Mutating a minibinder against 7,8-dihydroneopterin aldolase

The starting design was an 81-residue, three-helix minibinder, modelled with its first two helices lying against 7,8-dihydroneopterin aldolase from the Bacteroidota/Chlorobiota group.

Target sequence: MKKSLTKLTIKNLEFYAFHGVKDEEKKLGGRYQMDLELYYDSTNAIANDKLSSALNFEDILYTIAGELSQKNFNLIETLAHQILSVVADNYPILSKAIVRIRKFNIPFKGILDYIETEQYFERD

Starting binder sequence: MSLEEQFEKIIKEVLEELEKYLENGNYTSPFFIMYGEFLKQLGENAKEFGLNLDEVEKKLEEVMKKFKKALKKVKKKRKKQ

The predicted pose of the binder on its target:
């Protein structure tokens, strides 16, 4: 019998921050969106129908929001890596996670909408 | 778009989000705190550039007053625990 992991998705989490290399980016800030896909074995949560046995998305949102508030990075790749690291450290139940970060305030309006980076981790 | 217009656009966007939290009284959300702190820093940055933000300045001051009052209420409740 094949086993599949349960996927929990936090999609289109909007936030504002001062990431970027240029002085204008660091001072003007910009709009960002994040997707987070979280994979875990939900067998115990389903068997017990209890939040304490499940992945608590509200707790995850608090953890992410705290992390997003702490530091500005030059690269959105660095931000993505930091989010994954925090999630991996705080939620050992996770077998895999994927983060996507979109940056909207770019100097070529009308040519493209955003730049996106995607990163993931998998546990052994 | 001028630098002043760019600041005004982002300030207006964040003001709208922050006002939603102020109106519904949701002051303990980390997103409320995030929006307020971002807006505070953005306003300070605009002043450092000497920018004239006439279109949004009064609204920004009004909302930041409410945000500061709301934060004091949150800190007061935490100390009572």
């Amino acid at each position: 019998m094949k086993k599949s992991l349960t996927k929990l998705t936090i999609k289109n989490l909007e936030f504002y921050a001062f990431h970027g290399v240029k002085d204008e980016e660091k001072k003007l800030g910009g709009r960002y969106q994040m997707d987070l896909e979280l994979y875990y074995d939900s067998t115990n949560a389903i068997a017990n129908d209890k939040l304490s046995s499940a992945l608590n998305f509200e707790d995850i949102l608090y953890t992410i929001a705290g992390e997003l508030s702490q530091k500005n990075f030059n690269l959105i790749e660095t931000l993505a890596h930091q989010i994954l690291s925090v999630v991996a450290d705080n939620y050992p139940i996770l077998s895999k996670a994927i983060v996507r970060i979109r940056k909207f305030n770019i100097p070529f309006k009308g040519i493209l909408d955003y730049i996106e980076t995607e990163q993931y981790f998998e546990r052994d | 778009m001028s630098l002043e217009e760019q600041f005004e656009k982002i300030i207006k966007e964040v003001l709208e989000e922050l006002e939603k939290y102020l109106e519904n009284g949701n002051y303990t959300s980390p997103f409320f705190i995030m929006y307020g702190e971002f807006l505070k820093q953005l306003g300070e940055n605009a002043k450092e550039f000497g920018l004239n933000l006439d279109e949004v300045e009064k609204k920004l001051e009004e909302v930041m007053k409410k945000f500061k009052k709301a934060l004091k209420k949150v800190k007061k409740k935490r100390k009572k625990q």

All structures and changes in binding were computed predictions, and none was measured experimentally.

Along helix 2, binder P30, F31 and M34 covered a largely hydrophobic patch around target L61 and A65. Binder F38 lay across target Y16, A17, F18 and G29, and binder N45, E48 and F49 gathered around target K27. Helix 1 ran alongside, touching target L28 and Y16 and bringing binder K9 and E17 near the like charges of target K109 and E14, respectively. Each round mutated the incumbent, the best design up to that point.

1. F7W, K9R, F31L and Y35Q together made predicted affinity far lower than that of the starting design. Binder F7 had rested on target K27 and L28, binder F31 on target L13, L61 and A65, and binder Y35 on target Y16. The variant could not be placed reliably. K9R kept its charge, so altered aromatic packing seemed the likelier cause, but no single mutation could be blamed.

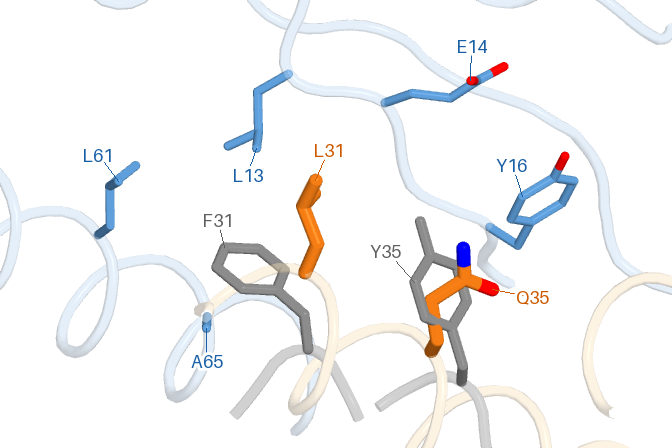
F31L and Y35Q near target L13, Y16, L61 and A65, with old side chains in gray, new ones in orange and target residues in blue. Dashes in these pictures mark polar contacts in a single prediction; the text follows the consensus of the predictions, so the two can differ.

2. With M1Q, M34L, Y35L and F49D, the design was predicted to bind more tightly and became the incumbent. Binder position 34 traded target F15 and A65 for L68 and S69, while binder L35 kept the contact with target Y16. Binder D49 stayed against target K27 and took over the salt bridge from binder E48. Position 1 had no stable contact before or after. Aliphatic packing and charge pairing were both plausible benefits, but their shares could not be separated.

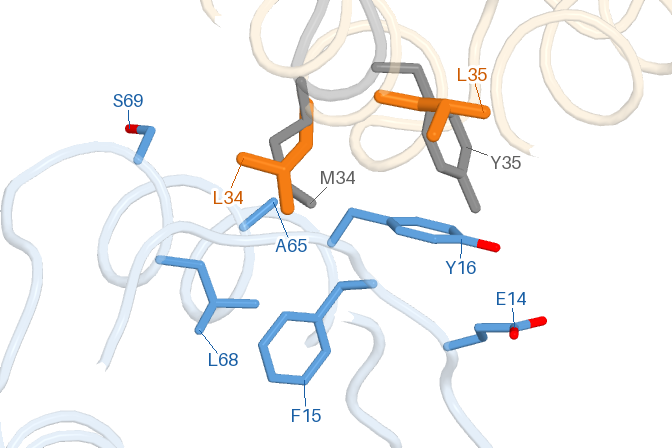
M34L and Y35L beside target F15, Y16, A65, L68 and S69.

3. E55P and V74A left predicted affinity about the same and were not kept. These binder positions, in a loop and in helix 3, had no lasting contact with the target in either form.

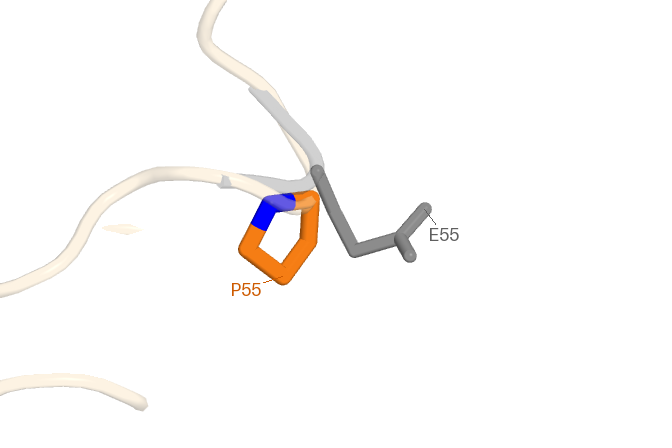
E55P, with no target residue near enough to draw.

4. The F38M variant was predicted to bind far more weakly. The binder's ring had spanned target Y16, A17, F18 and G29, and with methionine no dependable binding position emerged. A flexible chain probably could not replace a broad, flat ring on this surface of aromatic and small residues.

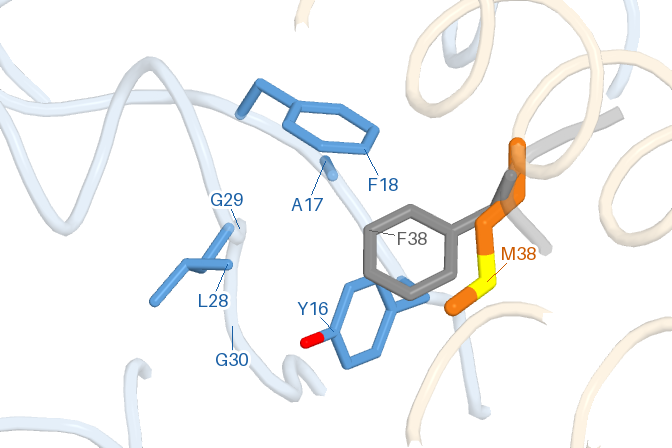
F38M among target Y16, A17, F18 and G29.

5. I10M raised predicted affinity and was carried forward. In the incumbent, this helix 1 isoleucine had touched target L28, whereas methionine lay against target Y16. Binder L3 also lost its contact with target L28. The longer, unbranched side chain may have fitted the tyrosine better, since methionine sulfur often sits well against aromatic rings.

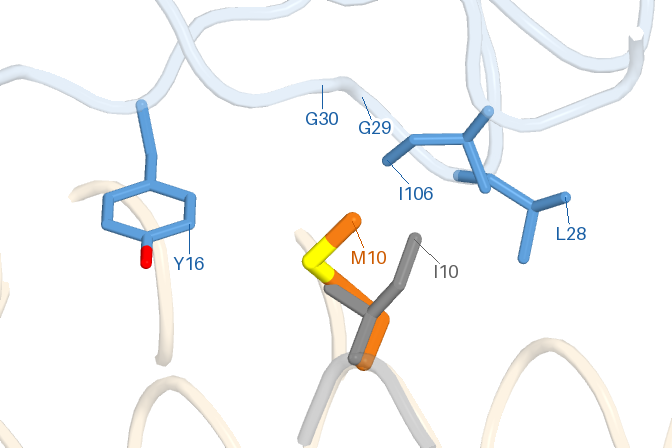
I10M near target Y16, L28 and G29.

6. Predicted affinity was far lower after M10Y and V14F. Both binder positions had packed against target Y16, and neither new ring found a stable contact. The binder shifted, its Q6 and F7 letting go of the target's K27 and L28 region while its L51 met target K27. The two rings together were probably too bulky for this face of helix 1.

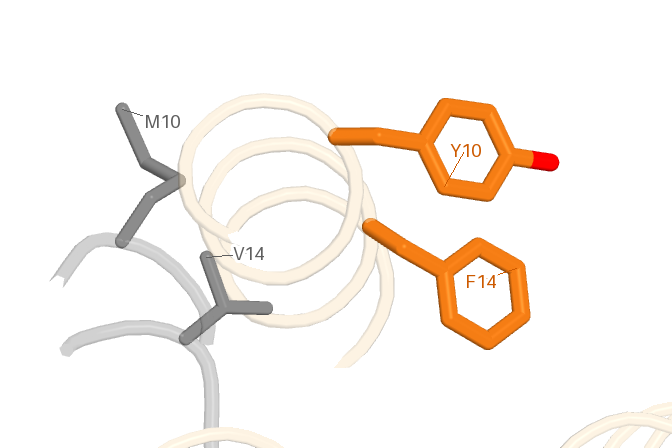
M10Y and V14F, with the old binder laid onto the new pose and no target residue near enough to draw.

7. R78M made no appreciable difference to predicted affinity, so the incumbent stayed. From helix 3, the arginine had touched and hydrogen-bonded to target Y62, and methionine did neither. Elsewhere, binder E13 gained a salt bridge with target R31. Either the arginine's contact mattered little or the new pair offset its loss.

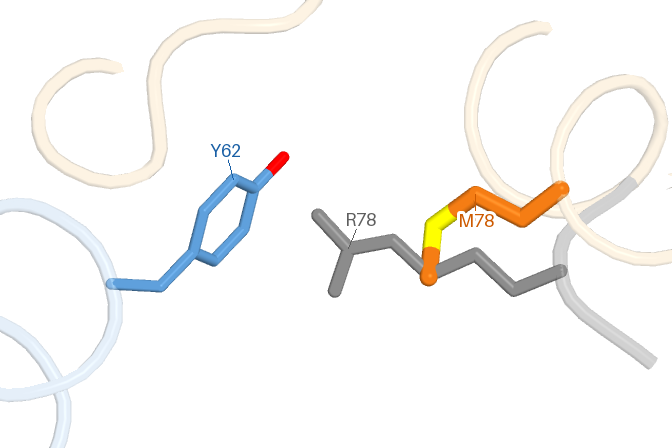
R78M beside target Y62.

8. The combination of E13P and L42F was predicted to bind far more weakly. Binder E13 had leaned on and hydrogen-bonded to target Y16, and binder L42 had sat against target F18 and L28. The variant's placement was too uncertain to assign contacts. Proline may have disrupted helix 1, phenylalanine may have crowded the leucine's site, or both.

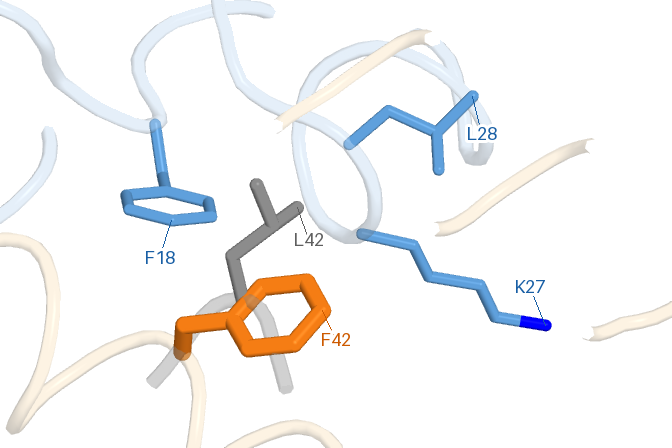
L42F near target F18, K27 and L28.

9. N45Q lowered predicted affinity. The helix 2 asparagine had hydrogen-bonded to the backbone of target K27, whereas glutamine only rested against that residue. Packing was also lost between binder D49 and target K27, and between binder R78 and target Y62. The extra methylene probably carried the amide out of position for the backbone bond.

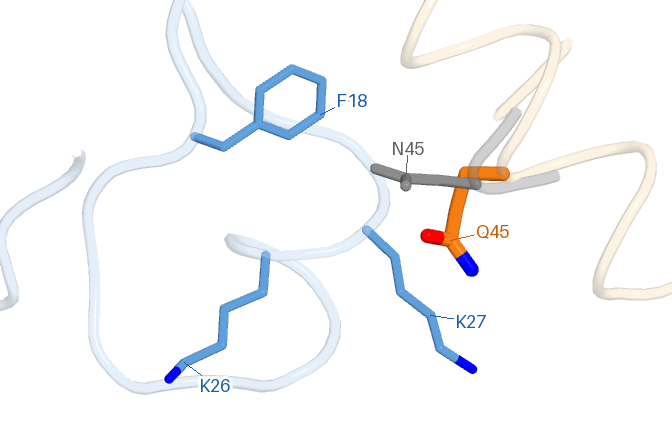
N45Q next to target F18, K26 and K27.

10. On its own, F31L gave a far lower predicted affinity. The phenylalanine had filled the patch formed by target L13, L61, A65 and L68, and the leucine variant had no trustworthy pose. Hydrophobicity alone apparently could not substitute for the ring's size and shape. This mutation might have been enough to explain round 1, although the background differed.

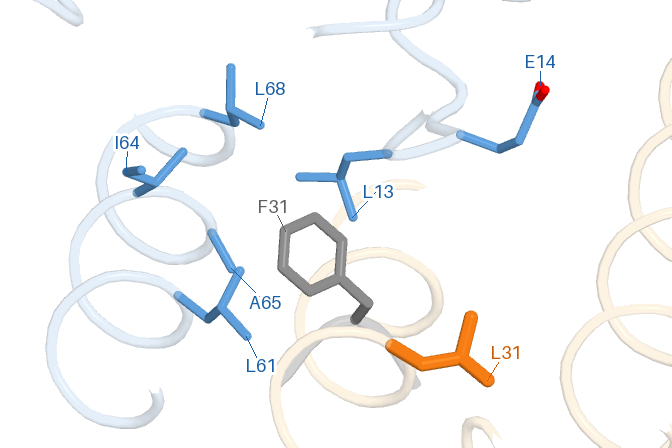
F31L among target L13, L61, I64, A65 and L68.

11. E17K and D49E produced a design predicted to bind more tightly, and both entered the incumbent. Binder E17 had only grazed target Y16. Lysine packed against that tyrosine, hydrogen-bonded to it and formed a salt bridge with target E14, despite lying near the positive target R31. Binder E49 kept the packing and salt bridge that aspartate had made with target K27. The contacts pointed to the charge reversal as the likelier contributor, though it was not tested alone.

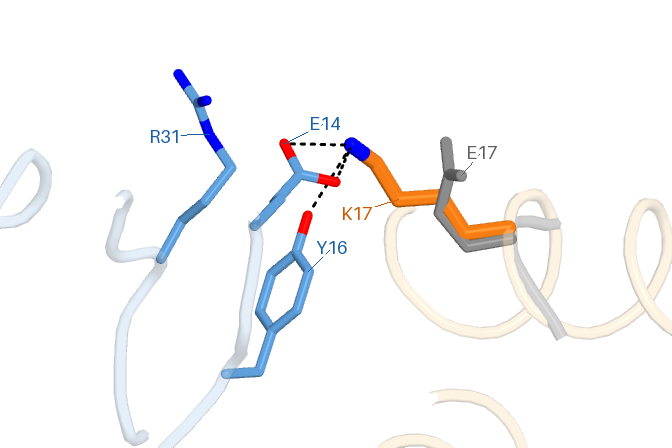
E17K beside target E14, Y16 and R31.

12. With L34R and L35F, predicted affinity was lower. Binder position 34 gave up target L68 and S69 for A65, while binder position 35 stayed on target Y16. A charged arginine may have suited the mostly nonpolar patch poorly, but a cost from the larger phenylalanine could not be excluded.

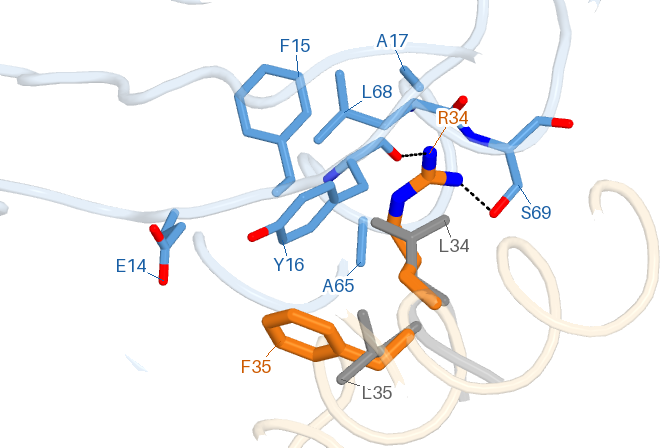
L34R and L35F near target Y16, A65, L68 and S69.

13. Q6K was predicted to bind about as tightly as the incumbent and was set aside. The helix 1 lysine retained the contact with target L28 and added packing and a salt bridge with target E24. Such a pair may gain little when both charges are already well satisfied by water.

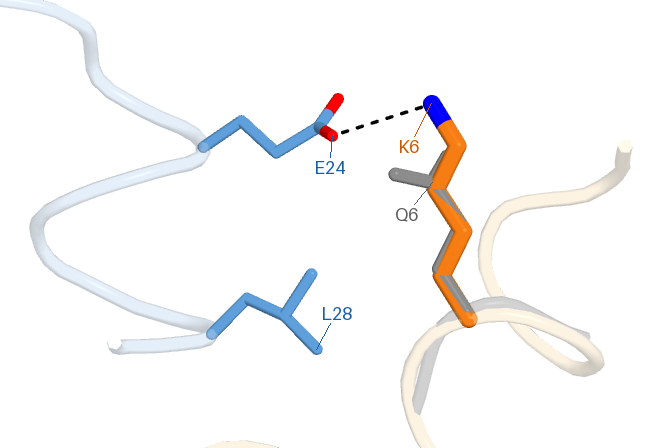
Q6K with target E24 and L28.

14. F31M, Q41W, L42Y and E49D together sent predicted affinity far lower. Binder F31 had contacted target L13, F15, L61, A65 and L68, binder Q41 and L42 had shared target F18, and binder E49 had paired with target K27. No reliable arrangement remained. Loss of the F31 ring was a likely cause given round 10, and the larger residues at 41 and 42 may have added crowding. Aspartate at 49 had been tolerated in earlier incumbents.

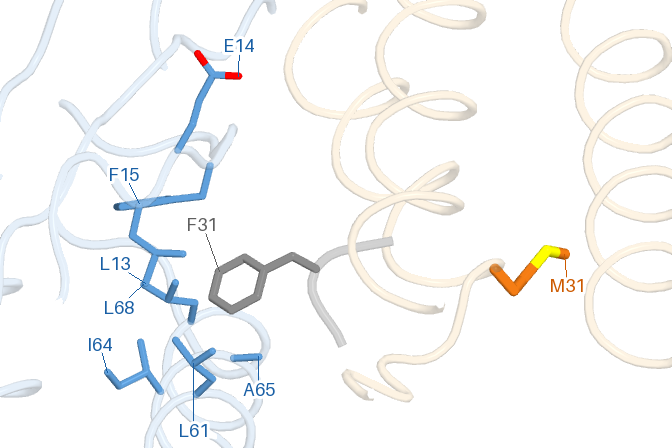
F31M among target L13, F15, L61, A65 and L68, with the variant laid onto the earlier design's pose.

15. After T28N, predicted affinity was essentially unchanged, and threonine was retained. This binder loop position kept its backbone hydrogen bond to target Y62, which apparently did not depend on which of the two side chains was present.

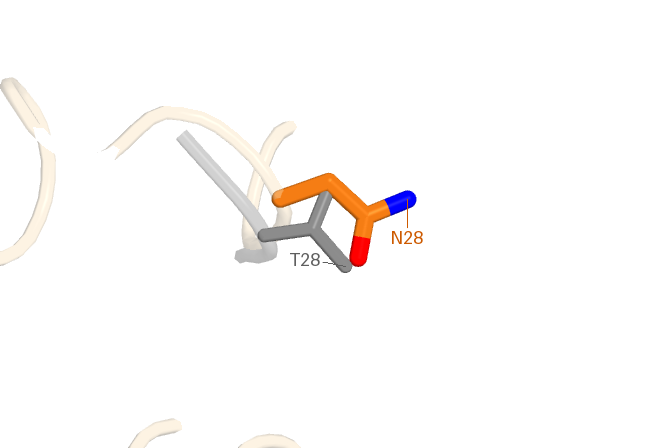
T28N, with no target residue close enough to show.

16. M64L left predicted affinity about level and was not adopted. Neither side chain at this helix 3 position engaged the target consistently.

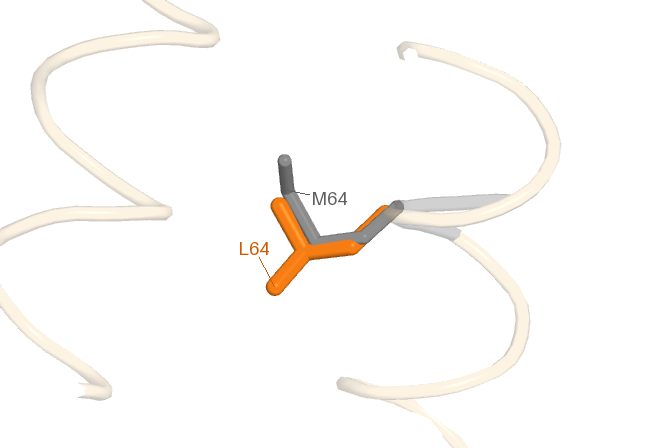
M64L, with no target residue within drawing range.

17. Pairing S29N with M64L also had little effect on predicted affinity, and the incumbent stood. Binder position 29 lay in the loop just before helix 2 but, like position 64, made no persistent target contact before or after.

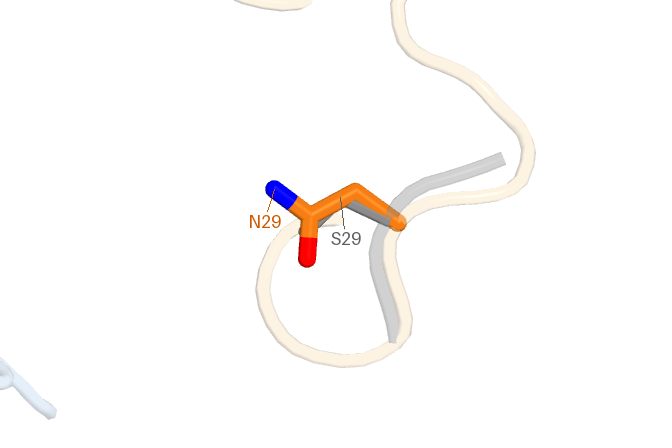
S29N, with no target residue near enough to appear.

The best design overall came from round 11 and was predicted to bind far more tightly than the start, with a confidently modelled interface. It carried M1Q, I10M, E17K, M34L, Y35L and F49E, the last by way of aspartate.

Final binder sequence: QSLEEQFEKMIKEVLEKLEKYLENGNYTSPFFILLGEFLKQLGENAKEEGLNLDEVEKKLEEVMKKFKKALKKVKKKRKKQ

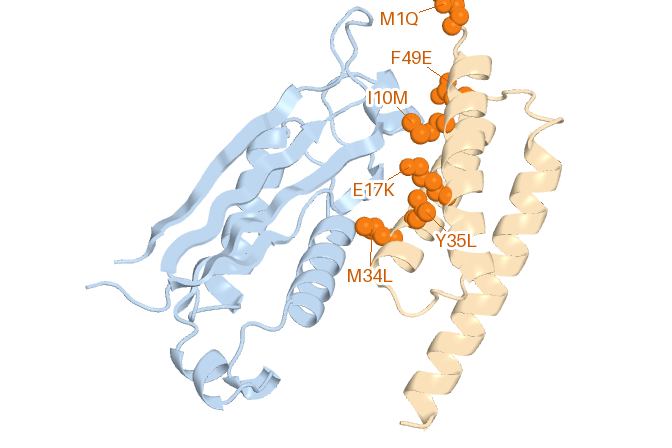
The final complex, with the target in pale blue, the binder in pale orange and side chains that differ from the start as orange spheres.

For this target, the predictions favored two phenylalanine anchors on binder helix 2: F31 in the patch around target L13, L61 and A65, and F38 across target Y16 to F18. Around them, they favored binder leucines at 34, 35 and 42, asparagine at 45 for the backbone of target K27, and an acidic residue at 49 for that lysine's charge. On binder helix 1, they favored methionine at 10 against target Y16 and lysine at 17 facing target E14. The preferences at binder 17, 34, 35, 42 and 49 rested only on combined mutations.

The clearest changes to avoid were swapping either anchor ring for an aliphatic chain and lengthening binder N45. Combined mutations also argued against paired aromatics at binder 10 and 14, proline at 13, arginine at 34 and rings at 42. Neither an extra salt bridge from binder position 6 nor substitutions outside the interface raised predicted affinity.